# Fitting a minibinder to the copper chaperone PCu(A)C

The target, PCu(A)C from Comamonas: MRPLFPSLLAAFAFATASSAFAHVTVSNPWARATVAQQQASGVFMELRSAHDNAQLVGVKTDAASSAEVHEMRMEDNVMKMRAVPSVSLPSGQTVSLKPGGYHIMLMGLKKPLTAGENVDLTLEVLHADGAKESIAVSAPVRALAPAASAHPPASGGHQHQH

The starting binder, 91 residues long: GLSEEEARERLKELFGGGEFFDEEVFERLKEIYRFLREVAGKKLSKKEIKKIKKKLKKLEKKNKVSFDFVFEMLKQDEEVYELLEKIKKAQ

This is the structural model for those sequences.
């Protein structure tokens, strides 16, 4: 039996080495395309920590002058938004950064975010032992499709165009 | 204006698709979004903007949401975003 086909496993291990070095796994990252003159946008993803007491404590990117984690939560029975210094990542739980919850805000965008591009960012994670982990993320930019889905189409509700 | 069903579909798109859709967030935003869509994209005087701002504040209180929450959730609808920017600047 030959466990020594490393070239095919090396391509798969390239992806696994990224996961094995990161104690926090990122999945389904995406960024909102900007509209009009917007100088800010959001980045969303799912995070899962292998270890207890990990915290997302920062975000860096060259795409914007600053990046912060924000939380949308109930406070005194009012849904509010505020910046938070960290997001707890309990072991084995998927923590979603999503609209209406925790999310990453990019502020002072250096250029508009356009569908078909990616935004590169680095997540900073603080572990219980004080170790810091930096995780590179490439988030595809998604445009909302208001012409096809967000408005009743001029071509009718029959799913055909003329 | 938008029916409730139309508002639901548009808000689902604004949330980033069905996997990010949140029913409680929709319930808090639907009345506000339907109102803003009725007046968005129109040429509005400063007096009209101030009236819209006052009604929006009432809807925010009724639906238990802050302006910043409304702004962030709806800003990808360009006409609504432009209206919200004008409301933010009005006194």
């Amino acid at each position: 039996m030959r466990p020594l086909f490393p070239s095919l496993l090396a391509a798969f291990a390239f992806a696994t080495a990224s996961s094995a070095f990161a104690h926090v796994t990122v999945s389904n990252p995406w960024a909102r395309a900007t509209v009009a003159q917007q100088q800010a946008s959001g980045v969303f993803m799912e995070l899962r920590s292998a270890h207890d007491n990990a915290q997302l404590v920062g975000v860096k990117t060259d795409a914007a002058s600053s990046a912060e984690v924000h939380e949308m939560r109930m406070e005194d029975n009012v849904m509010k938004m505020r910046a938070v210094p960290s997001v707890s990542l309990p072991s084995g739980q998927t923590v979603s950064l999503k609209p209406g919850g925790y999310h990453i805000m990019l502020m002072g965008l250096k250029k508009p975010l356009t569908a078909g591009e990616n935004v590169d960012l680095t997540l900073e994670v603080l572990h219980a032992d004080g170790a810091k982990e930096s995780i590179a993320v490439s988030a595809p930019v998604r445009a909302l499709a208001p012409a096809a889905s967000a408005h009743p189409p001029a071509s009718g509700g029959h799913q055909h165009q003329h | 204006g938008l029916s409730e069903e139309e508002a639901r579909e548009r808000l689902k798109e604004l949330f980033g698709g069905g996997e990010f859709f949140d029913e409680e967030v929709f319930e808090r935003l639907k009345e506000i979004y339907r109102f803003l869509r009725e007046v968005a994209g129109k040429k509005l005087s400063k007096k009209e903007i101030k009236k819209i701002k006052k009604k929006l504040k009432k809807l925010e209180k009724k639906n238990k949401v802050s302006f910043d929450f409304v702004f962030e959730m709806l800003k990808q609808d360009e006409e609504v975003y432009e209206l919200l920017e004008k409301i933010k600047k009005a006194q």

The site spans target strands rich in methionine (Met72, Met79, Met81, Met105), which also carry Trp30, Phe44 and the positively charged Arg32, Lys80 and Arg82. Loops contribute Val35, Gln38 and Pro99. All structures and outcomes here are computed, so treat them as plausible estimates, not measurements.

Each step is compared with the reference, the best design so far.

## The strand edge and the Gln38 loop

Problem 1. In a binder loop, Ser66 forms a backbone-to-backbone hydrogen bond with target Met79. What does Ser66Glu do?

Solution. The replacement is computed to be favorable and enters the reference. Glu66 keeps the backbone bond and adds a salt bridge to target Lys80, while binder Arg28 gains hydrogen bonds to target Asn77. Opposite charges probably help secure the backbone pairing.

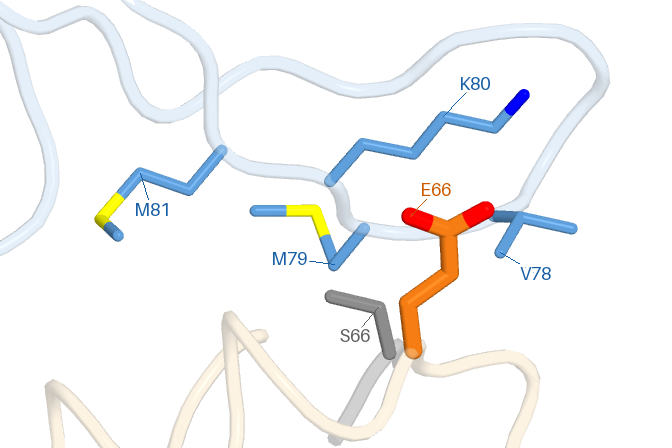
Ser66Glu near target Met79 and Lys80, with the old side chain gray, the new one orange and target residues blue. In every panel, a dashed line is a polar contact in that particular model; the description keeps to bonds found in a majority of the models.

Problem 2. Binder Leu14, in helix 1, bonds through its backbone to target Arg32; Tyr81, in helix 5, rests on target Ala36 and Gln38. How do Leu14Ile and Tyr81Trp fare?

Solution. The ranking hardly moves, and the reference stays. Ile14 keeps the bond, which needs no particular side chain. The larger Trp81 also reaches target Gln37, without evident benefit.

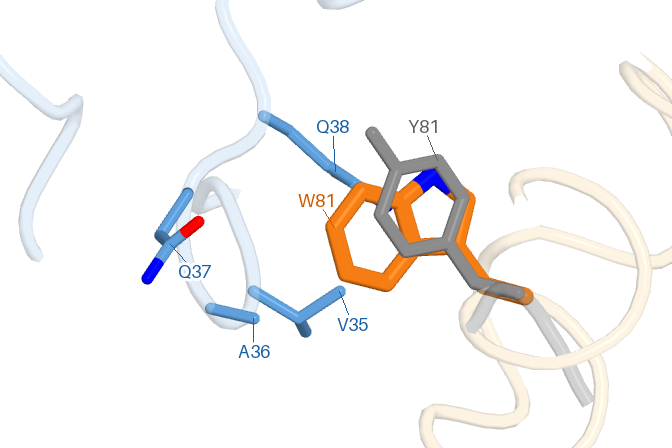
Tyr81Trp beside target Ala36, Gln37 and Gln38.

## Around target Arg32

Problem 3. Binder Arg10 has no stable contact. In the binder's loops, Phe20 lies against target Trp30, Lys98 and Pro99, while Gln76 touches target Arg32 and Leu144 and bonds to the Ala33 backbone. What follows from Arg10Thr, Phe20Val and Gln76Asp?

Solution. The variant ranks worse. Thr10 meets target Ala147 and Asp76 forms a salt bridge with Arg32, but Val20 only grazes Lys98, and the binder shifts. Losing the ring and the Ala33 bond may outweigh the gains.

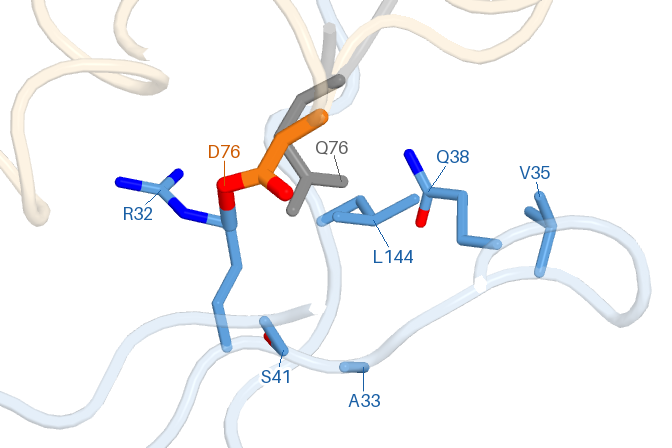
Gln76Asp near target Arg32, Ala33 and Leu144.

Problem 4. What about Gln76Gly alone, removing the side chain that bonds to target Ala33?

Solution. It is computed to be unfavorable. Gly76 merely brushes the target, and new contacts elsewhere, including a salt bridge from binder Asp22 to target Lys98, apparently cannot compensate in this design.

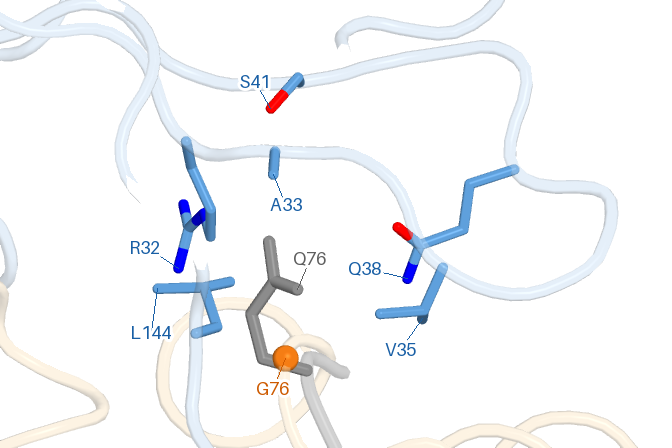
Gln76Gly with target Arg32, Ala33 and Val35.

Problem 5. Binder Lys75, in helix 4, bonds through its backbone to target Gln38, which binder Tyr81 also touches. How do Lys75Ile and Tyr81Trp rank?

Solution. They rank better, and both join the reference. Each keeps its Gln38 contact. Binder Val25 takes over from Glu72 and Met73 against target Met72, binder Phe69 reaches target Met81, and binder Glu72 bonds to target His70. This repacking may explain the gain, though neither replacement is tested alone.

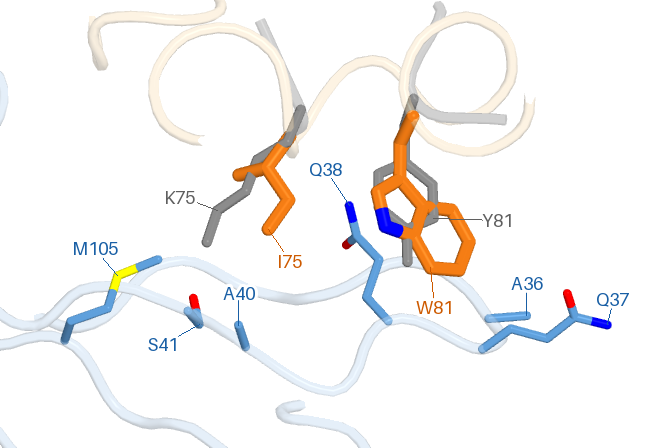
Lys75Ile and Tyr81Trp around target Gln38 and Ala40.

Problem 6. Binder Leu14 now grazes target Arg32, and Gln76 leans on it. What happens with Leu14Ile and Gln76Gly?

Solution. The pair is computed to be about neutral and is not kept. Ile14 bonds to Arg32 through its backbone, binder Ile75 also meets that arginine, and Gly76 makes little contact. Glutamine may be more dispensable now that its Ala33 bond is already absent.

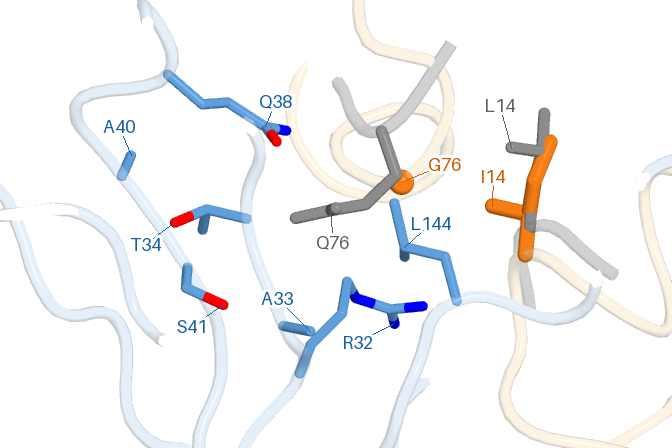
Leu14Ile and Gln76Gly near target Arg32 and Gln38.

## The methionine patch

Problem 7. Binder Val65 touches target Met79; Phe69, in helix 4, covers target Met72, Met79, Lys80 and Met81; Gln76 meets target Arg32. What do Val65Leu, Phe69Glu and Gln76Met do?

Solution. The design ranks far worse and cannot be placed reliably on the target. Putting a charge against greasy methionines is a likely cause, but the three effects cannot be separated.

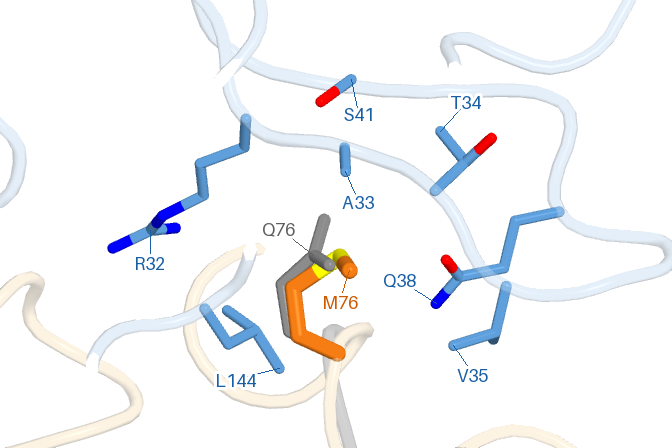
Gln76Met, laid onto the earlier design's pose, near target Arg32 and Leu144.

Problem 8. Binder Leu14 skims target Arg32; Arg28, in helix 2, touches target Met74 and Met79 and bonds to Asn77; Glu66 pairs with target Lys80. How do Leu14Gly, Arg28Lys and Glu66Lys fare?

Solution. They are computed to be strongly unfavorable. Gly14 makes a backbone bond to Arg32, but Lys28 loses the Asn77 bonds and Lys66 the salt bridge. The binder shifts, shedding much of its Phe69 packing. Repulsion between Lys66 and target Lys80 plausibly contributes.

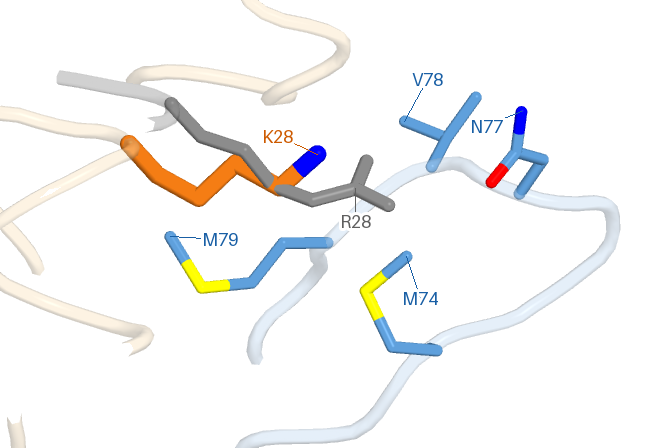
Arg28Lys beside target Met74, Asn77 and Met79.

## The aromatic patch and Val35

Problem 9. Binder Phe20 sits on target Trp30, Lys98 and Pro99, and Glu78, in helix 5, on target Val35. What comes of Phe20Asp and Glu78Tyr?

Solution. The variant ranks about level, leaving the reference unchanged. Asp20 retains only Pro99, and Tyr78 stays on Val35. The contacts do not explain why losing the ring costs so little.

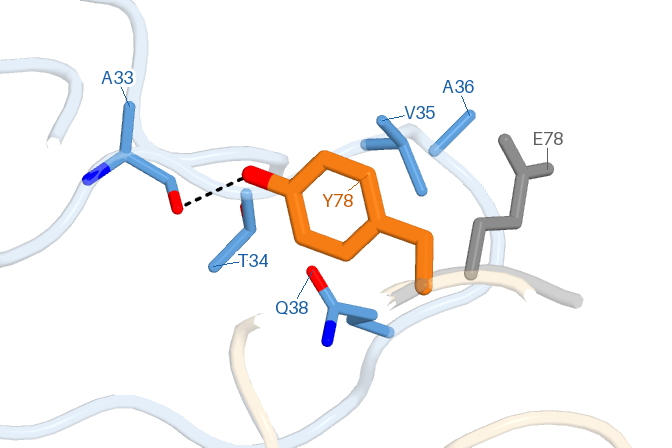
Glu78Tyr near target Val35 and Ala36.

Problem 10. From those same contacts, with binder Gln76 against target Arg32, what do Phe20Trp, Gln76Gly and Glu78Ala bring?

Solution. This combination ranks better and becomes the reference. Trp20 adds target Phe44 to the old contacts, Gly76 brushes Arg32, and Ala78 keeps Val35. A shift brings binder Glu24 and Val25 onto target Met79. The broader ring plausibly suits the aromatic patch, although credit belongs to the set.

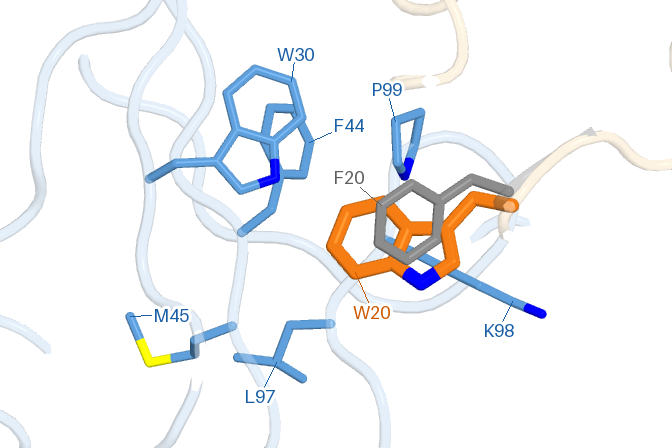
Phe20Trp near target Trp30, Phe44 and Pro99, with the old binder laid onto the new pose.

## The target's positive charges

Problem 11. Binder Glu66 now forms salt bridges with target Lys80 and Arg82, Asp68 grazes target Met81, and Arg10 lacks a steady partner. How do Arg10Gln, Glu66Leu and Asp68Glu rank?

Solution. They rank far worse. Gln10 stays unengaged, Glu68 meets Met81, and Leu66 keeps the backbone bond while resting on target Val78 and Lys80. The binder shifts and its Trp20 leaves target Phe44. Nonpolar contact seems a poor substitute for the lost salt bridges.

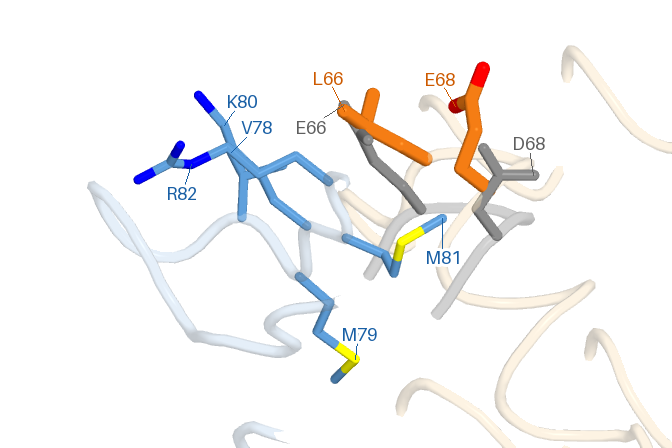
Glu66Leu and Asp68Glu along target Lys80, Met81 and Arg82.

Problem 12. Binder Gly76 scarcely reaches target Arg32. What does Gly76Glu do?

Solution. It is computed to be highly unfavorable. Glu76 forms a salt bridge with Arg32, but the binder shifts, losing its bridge to target Arg82 and contacts at target Gly100 and Val35. Accommodating the new pair may pull the wider interface out of place.

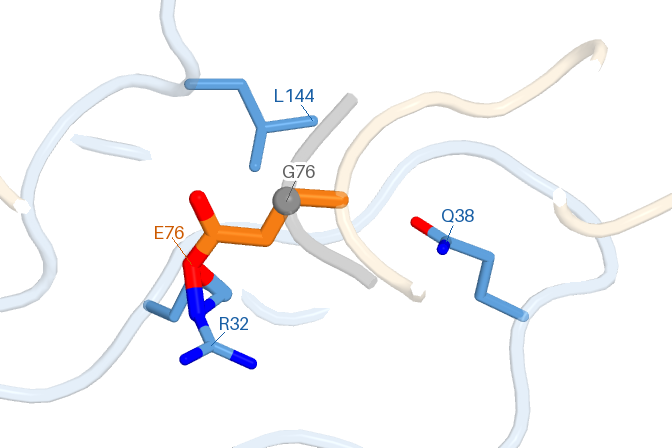
Gly76Glu with target Arg32, Gln38 and Leu144.

## Around target His70 and His103

Problem 13. Binder Glu72, in helix 4, hydrogen-bonds to target His70 and His103 and lies against Met81 and Met105. Binder Trp20 covers the aromatic patch, and Val65 skims target Val78 and Met79. What follows from Trp20Leu, Val65Thr and Glu72Gly?

Solution. A far worse ranking results, with no dependable binding arrangement. Removing the ring and the histidine bonds together probably leaves too little to position the binder.

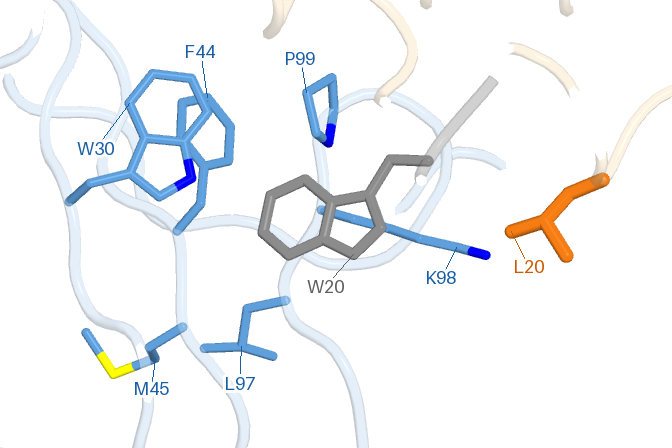
Trp20Leu, laid onto the earlier design's pose, near target Trp30 and Phe44.

Problem 14. Binder Glu66 pairs with target Lys80 and Arg82, and Glu72 with the target histidines. How do Glu66Asp and Glu72Tyr fare?

Solution. The pair is computed to be unfavorable. In a shifted pose, Asp66 keeps the backbone bond without the salt bridges, and Tyr72 keeps the packing without the hydrogen bonds. Aspartate may be too short, and tyrosine poorly shaped to replace a carboxylate.

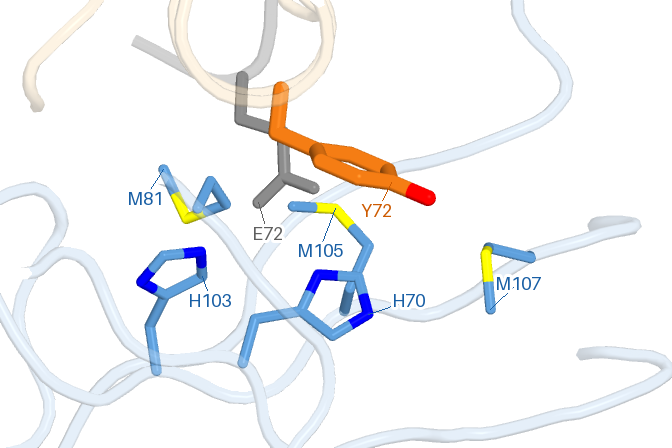
Glu72Tyr among target His70, Met81, His103 and Met105.

Problem 15. With binder Arg10 unengaged and Glu72 bonded to the target histidines, what do Arg10Ile and Glu72Leu do?

Solution. The variant ranks far worse and sits differently on the target. Ile10 grazes target Gln38, while Leu72 has no lasting contact. Leucine's inability to bond to the histidines is a likely reason.

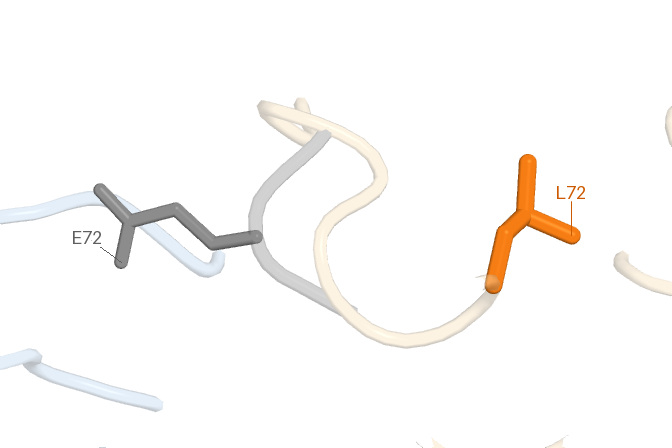
Glu72Leu, with the old binder laid onto the new pose.

## The whole interface

The best design comes from step 10 and ranks far better than the start. It carries Phe20Trp, Ser66Glu, Lys75Ile, Gln76Gly, Glu78Ala and Tyr81Trp.

Its sequence: GLSEEEARERLKELFGGGEWFDEEVFERLKEIYRFLREVAGKKLSKKEIKKIKKKLKKLEKKNKVEFDFVFEMLIGDAEVWELLEKIKKAQ

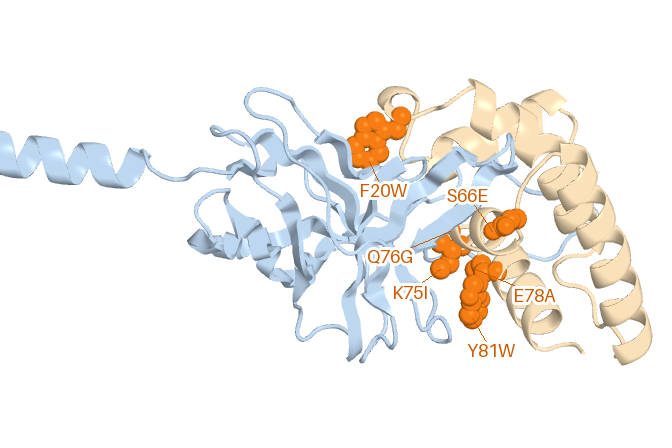
The final complex, with the target pale blue, the binder pale orange and side chains that differ from the start as orange spheres.

The predictions favor a binder loop that pairs its backbone with target Met79 and presents glutamate at position 66 to target Lys80 and Arg82. On evidence from combined replacements, they also favor Phe69 on the target methionines, Glu72 at the histidines and Arg28 beside target Asn77. Tryptophan at binder position 20 fits the aromatic patch, though one variant holds level without a ring there. Binder Ile75, Ala78 and Trp81 line the target's Val35 to Gln38 loop, with their individual value unresolved.

The predictions argue against acidic residues at binder position 76, even with a salt bridge available, and against combinations that put charge at 69 or give up glutamate at 66 or 72.